Biochemist: The target is the HP domain of human actin-binding LIM protein 3.

Target sequence: MREYKIYPYELLLVTTRGRNRLPKDVDRTRLERHLSQEEFYQVFGMTISEFDRLALWKRNELKKQARLF

Starting nanobody, numbered sequentially along the chain: EVQLVESGGGLVQPGGSLRLSCAASGFTISNYLMSWVRQAPGKGLEWIGRIFIIGNTNYNPSLKSLVTISRDNSKNTLYLQMNSLRAEDTATYYCAKSTPGPLNSGDGLEGLDYWGQGTTVTVSS

Predicted complex (target, then binder):
Amino acid sequence: MREYKIYPYELLLVTTRGRNRLPKDVDRTRLERHLSQEEFYQVFGMTISEFDRLALWKRNELKKQARLF
Amino acid sequence: EVQLVESGGGLVQPGGSLRLSCAASGFTISNYLMSWVRQAPGKGLEWIGRIFIIGNTNYNPSLKSLVTISRDNSKNTLYLQMNSLRAEDTATYYCAKSTPGPLNSGDGLEGLDYWGQGTTVTVSS
């Protein structure tokens, strides 16, 4: 059983002007996990395995740059 | 709808520099992987590089020292800076938008669904 339902990047974006209307079944602390492998790479330029090897502060920085924090 | 318009091409002397622009409309470039590709006269397509959604870049190793990709999200515009130009860099240069589907694989030319008409660069003394 998958832990994370996959959504297109555009549905996962967090905006600064107001609440994003995120799908109700997302983990708001793990928005990046709701990306397909393909879109994860297009967003971050690395695989999820490579991302997971980064320190927490770096993962959080990249998520902010992706508007997924 | 989706439109990509390259500009900035022209005649340049060997050793010169040139910055190409790609103005996008119908979509927001910061939501997609964007690429530069070129085609020299009588040759096949050659992938130059790509910029990922977060803004980091990835280049064809044979061109890495000559090129820099950047973008200005407020102008919805992609750029290709080229330096130390040589006669073999004479080509038509295209920008391209990724499909939201499969990853670009192999040589970097797959998964690009919209292309501009191109801008021509001629490097000649």

Structural biologist: All structures and binding outcomes here are computed predictions, with no measurements behind them.

Biochemist: Is the binder weaker or stronger with Phe52Trp + Ile53Leu + Pro102His?

Structural biologist: Far weaker, by prediction, so the starting sequence remains the working design. Originally, Phe52 in CDR2 rests against target Tyr41, Gln42 and Gly45. Its neighbor Ile53 meets target Tyr9, Gln42 and Val43, forming backbone hydrogen bonds with Gln42 and Val43, while Pro102 in CDR3 grazes the surface. The new design has no reliable pose. A larger ring or different branching may spoil CDR2's fit, but no replacement can be blamed individually.

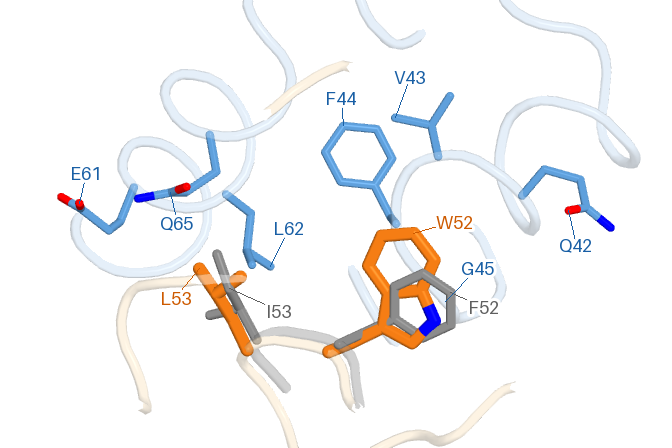
Phe52Trp + Ile53Leu, with the old binder overlaid on the new pose, old side chains gray, new ones orange and target residues including Gln42, Val43 and Phe44 blue. Each close-up shows one of several predicted models, with close polar atoms joined by dashes; the text follows the consensus of the predictions, so the two can differ.

Biochemist: Frankly, is Asn31His + Thr99Ala + Glu110Tyr bad news for binding?

Structural biologist: No, the predicted news is neutral, and the working design stays. Binder residue 31 trades a hydrogen bond to target Arg67 for light contact with Tyr9 and Leu13, and binder Ile53 loses its backbone bond to target Val43. The new Ala99 still bonds to target Gln42 through its backbone, which needs no threonine hydroxyl. Binder position 110 makes no lasting contact either way.

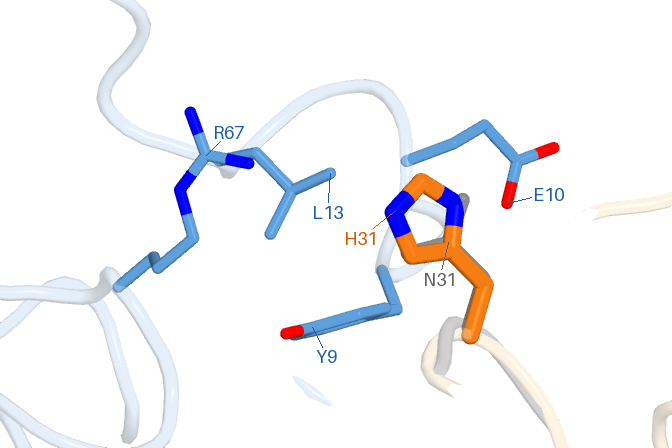
Asn31His beside target Tyr9, Glu10, Leu13 and Arg67.

Biochemist: Does Phe52Lys + Ile53Tyr + Asn56His compromise recognition of the target?

Structural biologist: Yes, predicted recognition is severely compromised, and the design is dropped. These replacements put a charge and a bulky ring where CDR2 has snug nonpolar contacts, and remove the asparagine that hydrogen-bonds to target Phe44's backbone. Any of them could matter, but there is no trustworthy pose to inspect.

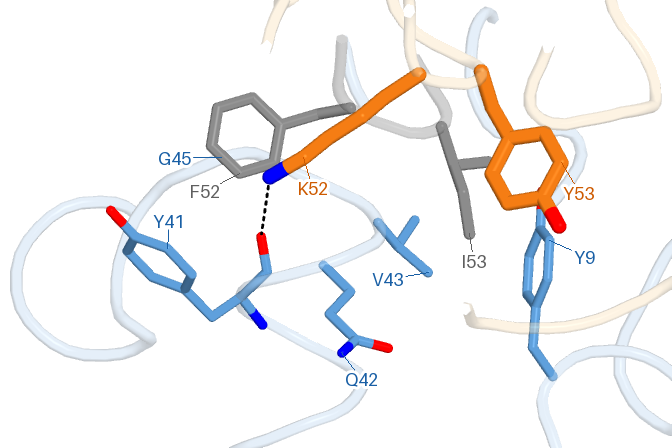
Phe52Lys + Ile53Tyr beside target Tyr9, Tyr41, Gln42 and Val43.

Biochemist: Would you assess whether Ile29Phe + Tyr32Ser + Leu33Ala makes a better or a worse binder?

Structural biologist: A better binder, as modelled, and it becomes the working design. In CDR1, position 29 has no stable target contact before or after, Ser32 gives up tyrosine's faint touch on target Glu10, and Ala33 only brushes target Gln42, where leucine sat firmly. Elsewhere, binder Pro100 now rests on target Glu39. Smaller side chains may let the loops settle differently, though the edited residues' own contacts don't explain the gain.

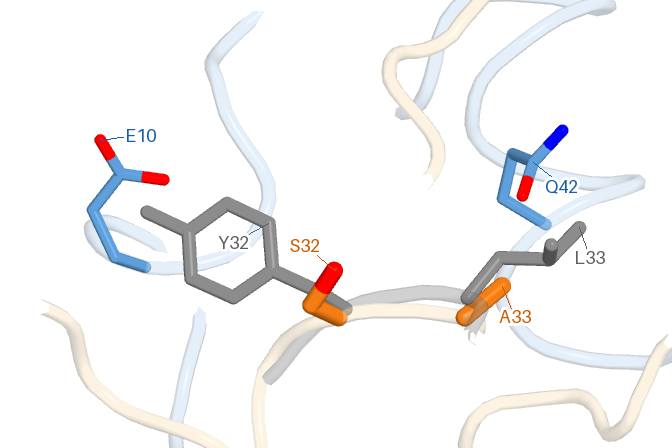
Tyr32Ser + Leu33Ala beside target Glu10 and Gln42.

Biochemist: Weaker or stronger with Ile54Leu + Thr99Leu + Gly101His?

Structural biologist: Much weaker in the prediction, so it is set aside. Binder Leu54 keeps its backbone bond to target Val43 but no longer packs against it. The new Leu99 still skims target Gln42, and the new His101 hydrogen-bonds to target Glu38. CDR3 gains packing on target Tyr41 while losing it on Glu39. Backbone bonds from binder Ser30 and Ile53 to target Arg67 and Val43 disappear. Added CDR3 contacts apparently cannot offset those losses.

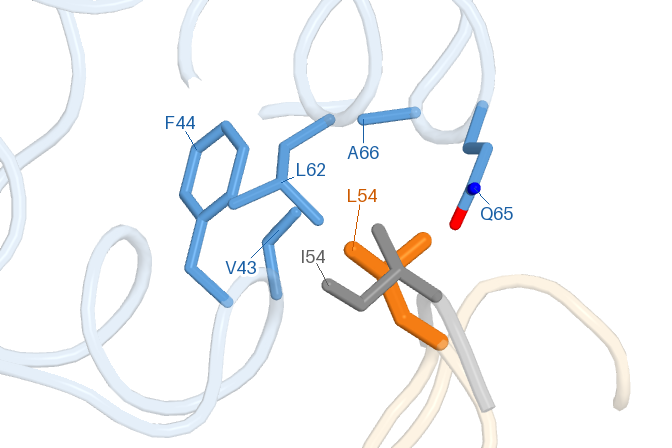
Ile54Leu beside target Val43, Phe44, Leu62, Gln65 and Ala66.

Biochemist: Is Ala33His + Phe52Trp + Ser98Asn bad news, then?

Structural biologist: Yes, predicted binding suffers badly, no dependable pose emerges, and nothing is kept. Binder Ala33, Phe52 and Ser98 all border target Gln42, so enlarging them together may crowd it. Tryptophan at 52 again accompanies a large loss, though again alongside other replacements.

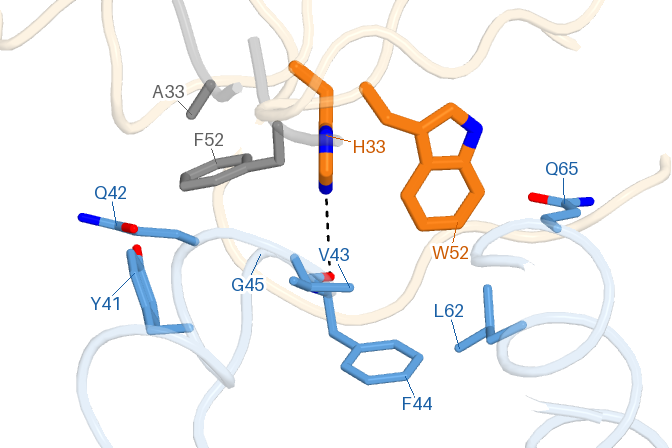
Ala33His + Phe52Trp beside target Tyr41, Gln42, Val43 and Gly45.

Biochemist: Does Thr99Ala + Leu103Lys + Asp107Asn compromise recognition?

Structural biologist: Yes, computed recognition declines, so the working design stands. Binder residue 103 exchanges leucine's packing against target Tyr41 for a glancing lysine contact with Glu38. Binder residue 99 drifts off target Gln42, and 107 stays unengaged. New hydrogen bonds form elsewhere to target Glu39, Tyr41 and Gln42, but binder Pro100 loses its packing. Lost nonpolar contact may outweigh those bonds here.

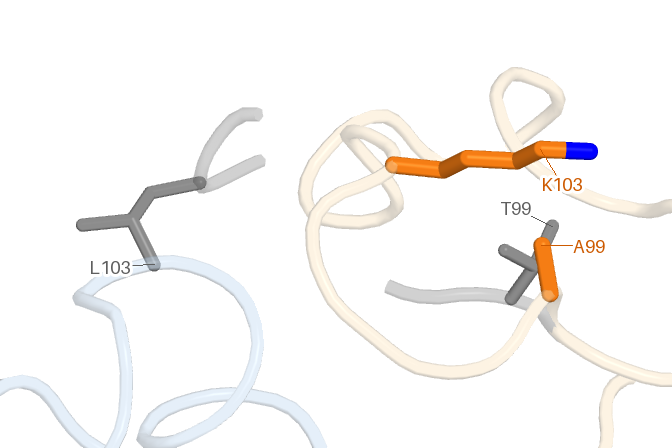
Thr99Ala + Leu103Lys, with the old binder overlaid on the new pose and no target residue near enough to draw.

Biochemist: Does Asn31Asp + Ile54Gly + Asn104Ile turn this into a better or a worse binder?

Structural biologist: A far worse one, by prediction, with no credible pose, so it is discarded. Glycine removes the binder side chain nestled among target Val43, Phe44, Gln65 and Ala66, and loosens a hydrogen-bonded backbone. That is a plausible cause, but the design also alters binder Asn31, which contacts target Tyr9 and Arg67, and binder Asn104, which grazes target Tyr41.

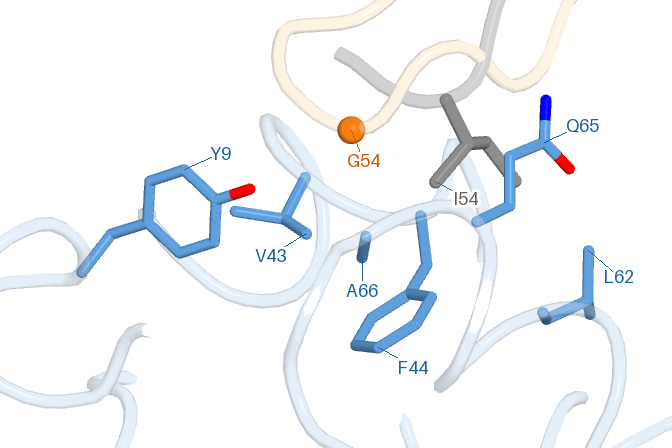
Ile54Gly beside target Val43, Phe44, Gln65 and Ala66.

Biochemist: Is binding weaker or stronger with Thr99Ser + Pro102Val + Asn104Phe?

Structural biologist: Neither, as computed, and the working design is unchanged. Binder residues 99 and 102 go from faint contacts to backbone hydrogen bonds with target Gln42. The new Phe104 lies against target Tyr41, and binder Leu103 against target Glu38. However, binder Ser30 loses its bond to target Arg67, and binder Pro100 leaves target Glu39, so gains and losses may cancel.

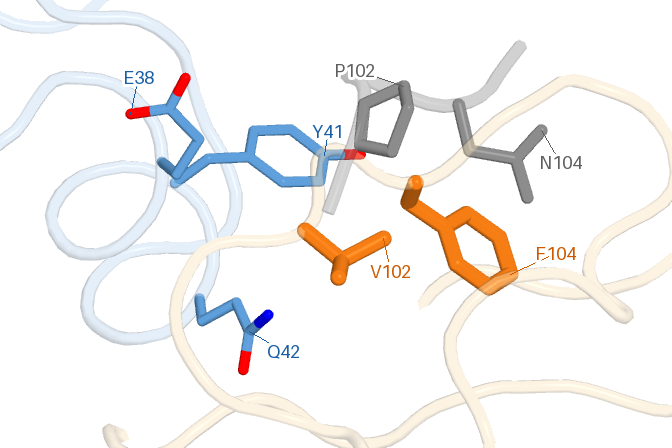
Pro102Val + Asn104Phe near target Glu38, Tyr41 and Gln42, with the old binder overlaid on the new pose.

Biochemist: Plainly, is Asn31His + Pro102Ala bad news for binding?

Structural biologist: Yes, binding is expected to suffer, and the pair is not kept. Binder His31 leans on target Tyr9 and Leu13 but lacks asparagine's hydrogen bond to Arg67. Binder Ser30's bond and Pro100's packing go too. The new Ala102 only brushes target Glu38 and Gln42, and fresh CDR3 hydrogen bonds to target Tyr41 and Gln42 seem insufficient compensation.

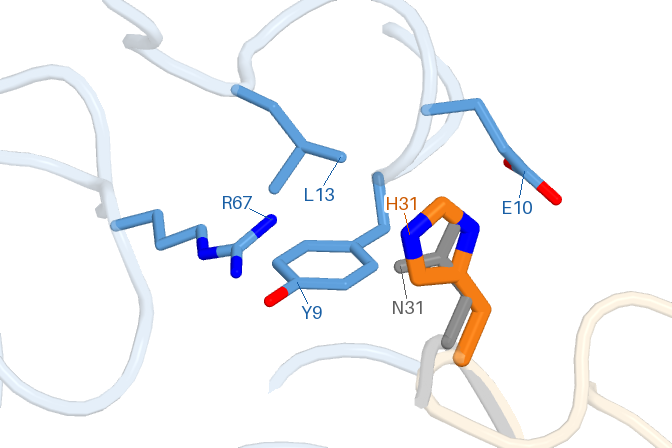
Asn31His beside target Tyr9, Glu10, Leu13 and Arg67.

Biochemist: Is recognition compromised by Pro102Gly + Asn104Asp + Ser105Gly?

Structural biologist: Yes, modelled recognition is poorer, so this is dropped. Binder residue 104, formerly grazing target Tyr41, now presses a negative charge against target Glu38. Binder Gly102 makes only light contact, while Gly105 gains a backbone bond to target Tyr41. CDR1's hydrogen bonds to target Arg67 vanish. Charge repulsion and a floppier loop are both plausible costs.

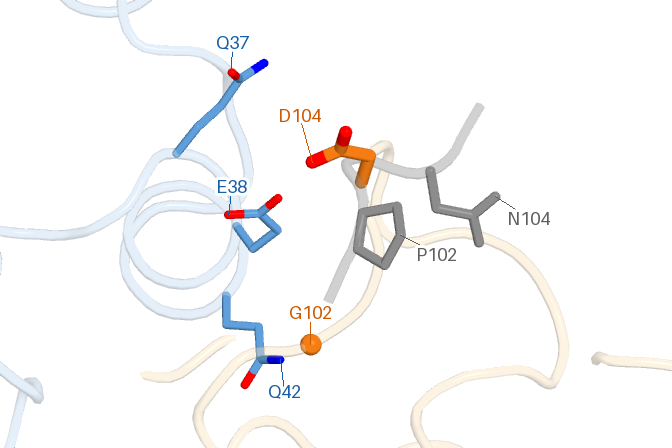
Pro102Gly + Asn104Asp near target Gln37, Glu38 and Gln42, with the old binder overlaid on the new pose.

Biochemist: How would you assess Phe52Tyr + Ile54Val + Leu103Tyr, better or worse?

Structural biologist: A worse binder in the prediction, and it isn't adopted. Binder Tyr52 keeps phenylalanine's partners, and Val54 keeps isoleucine's while adding target Leu62. Binder Tyr103 extends beyond target Tyr41 to Gln37, Glu38 and Thr47, hydrogen-bonding to Gln37's backbone. Binder Ser30 loses its bond to target Arg67, but otherwise the contacts don't explain the decline.

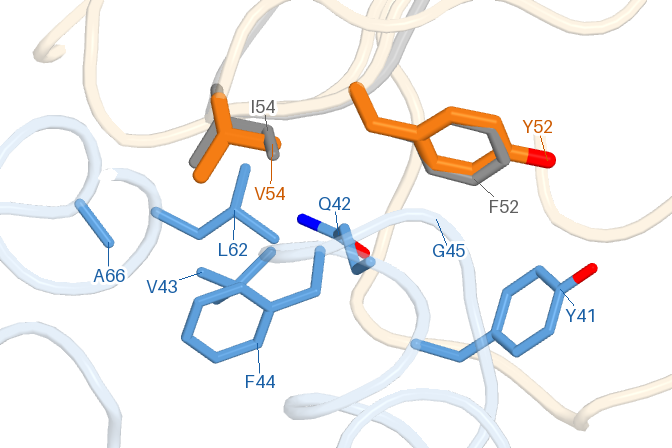
Phe52Tyr + Ile54Val beside target Tyr41, Gln42, Val43, Phe44 and Leu62.

Biochemist: Weaker or stronger: the binder with Pro102Ala + Asn104Ile?

Structural biologist: Stronger, by prediction, and this becomes the working design. Where asparagine hardly reached target Tyr41, the new Ile104 packs against it and Gln42. Binder Ala102 and Thr99 gain backbone bonds to target Gln42, although binder Pro100 leaves target Glu39. Removing proline frees the backbone, and isoleucine offers a nonpolar surface to the tyrosine ring. Since Pro102Ala fares worse alongside Asn31His, the benefit may come from isoleucine or from the pairing.

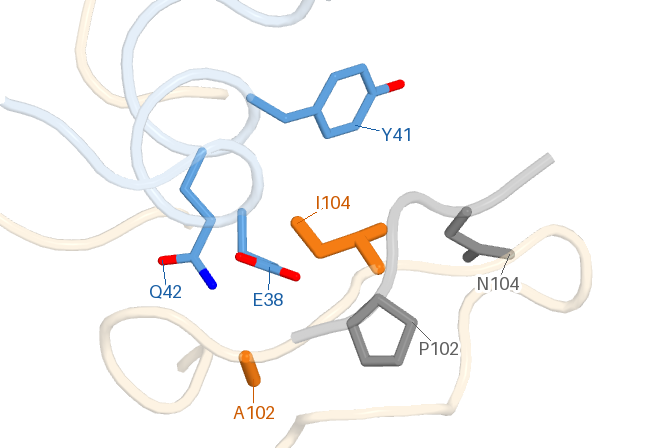
Pro102Ala + Asn104Ile beside target Glu38, Tyr41 and Gln42.

Biochemist: Honestly, is Asn31His + Leu103Lys + Asp107Asn bad news?

Structural biologist: No, predicted binding is about level, and the working design stays. Binder His31 keeps target Tyr9 and swaps the Arg67 hydrogen bond for packing against Leu13. Binder Leu103, now resting on target Glu38, becomes a lysine that only skims it, and binder 107 remains unengaged. Perhaps the leucine matters less once Ile104 covers target Tyr41.

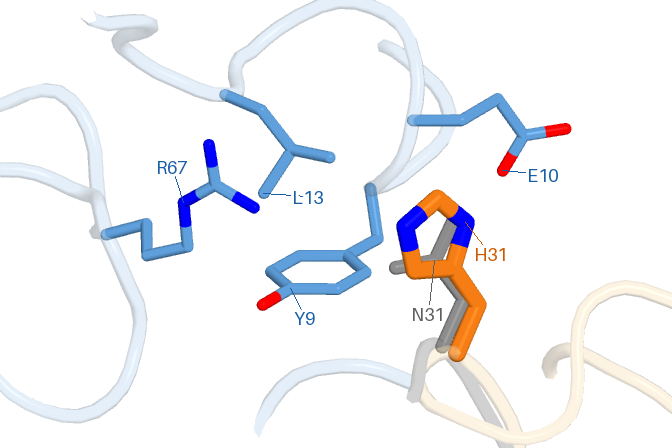
Asn31His beside target Tyr9, Glu10, Leu13 and Arg67.

Biochemist: Does Asn31His + Asn58Asp + Leu103Lys compromise recognition?

Structural biologist: No, computed recognition is essentially unaffected, and nothing is carried forward. Binder His31 and Lys103 behave as in the previous design. Binder residue 58 just grazes target Tyr41 as either asparagine or aspartate, suggesting this peripheral spot tolerates a charge.

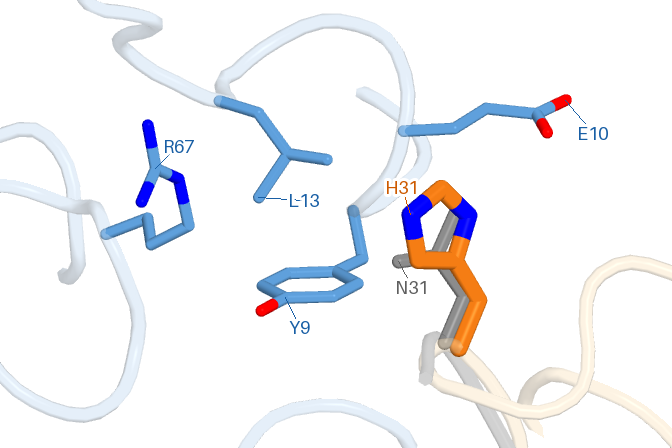
Asn31His with target Tyr9, Glu10, Leu13 and Arg67.

Biochemist: Would you judge the binder better or worse with Ser98Ile + Thr99Ala + Leu103Lys?

Structural biologist: Better, as modelled, making it the new working design. Binder Ile98 touches target Gln42 as lightly as serine did, binder Ala99 preserves the backbone bond to it, and binder Lys103 has less contact with target Glu38 than leucine had. These contacts don't account for the gain. Ser98Ile is a tempting explanation, since the other replacements also appear in neutral or poorer designs, but it isn't isolated.

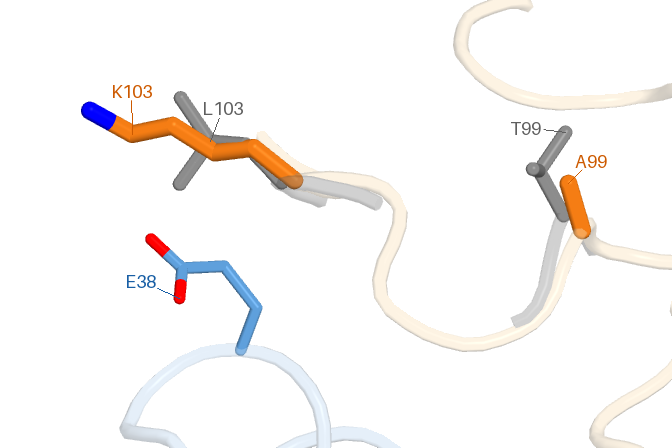
Thr99Ala + Leu103Lys near target Glu38.

Biochemist: Weaker or stronger with Ser32Tyr + Asn58Asp + Lys103Leu?

Structural biologist: Neither, by prediction, so the working design holds. Before and after, binder position 32 has no steady contact, while 58 and 103 only brush target Tyr41 and Glu38, respectively. Binder Ile104 loses its packing against target Tyr41 without an evident net cost, so that contact may be dispensable here.

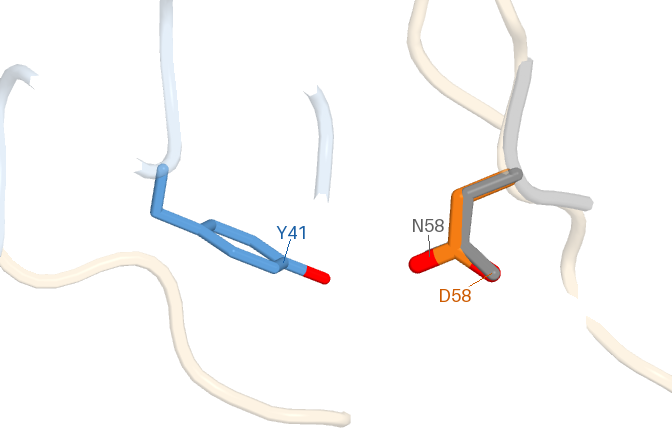
Asn58Asp beside target Tyr41.

Biochemist: Which design is best overall?

Structural biologist: The one carrying Ile29Phe + Tyr32Ser + Leu33Ala + Ser98Ile + Thr99Ala + Pro102Ala + Leu103Lys + Asn104Ile. It is predicted to bind far better than the start, with a confidently modelled interface.

Its sequence: EVQLVESGGGLVQPGGSLRLSCAASGFTFSNSAMSWVRQAPGKGLEWIGRIFIIGNTNYNPSLKSLVTISRDNSKNTLYLQMNSLRAEDTATYYCAKIAPGAKISGDGLEGLDYWGQGTTVTVSS

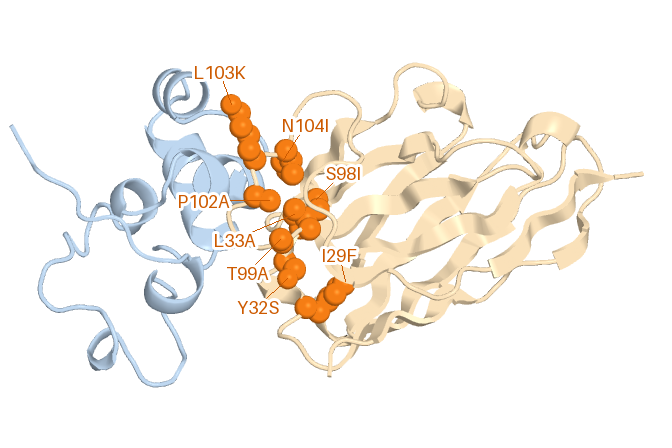
The whole final complex, with the target pale blue, the binder pale orange and side chains that differ from the start as orange spheres.

Biochemist: What does this target want from a binder?

Structural biologist: The predictions favor keeping CDR2's core: phenylalanine at 52 against target Tyr41, Gln42 and Gly45, and asparagine at 56 bonding to target Phe44's backbone. Between them, branched nonpolar isoleucines at 53 and 54 cover target Tyr9, Val43, Phe44, Gln65 and Ala66 while their backbones bond to the target's. Binder Asn31 adds packing on target Tyr9, with histidine sometimes tolerated.

In CDR3, they favor small residues at 99, 101 and 102 whose backbones hydrogen-bond to target Gln42, plus a nonpolar side chain such as isoleucine at 104. With that arrangement, binder positions 58 and 103 look permissive.

They disfavor designs that enlarge or charge binder position 52, reshape 53 or 54, or put an acid at 104 near target Glu38, although each warning rests on combined replacements. Extra contacts alone do not ensure better predicted binding.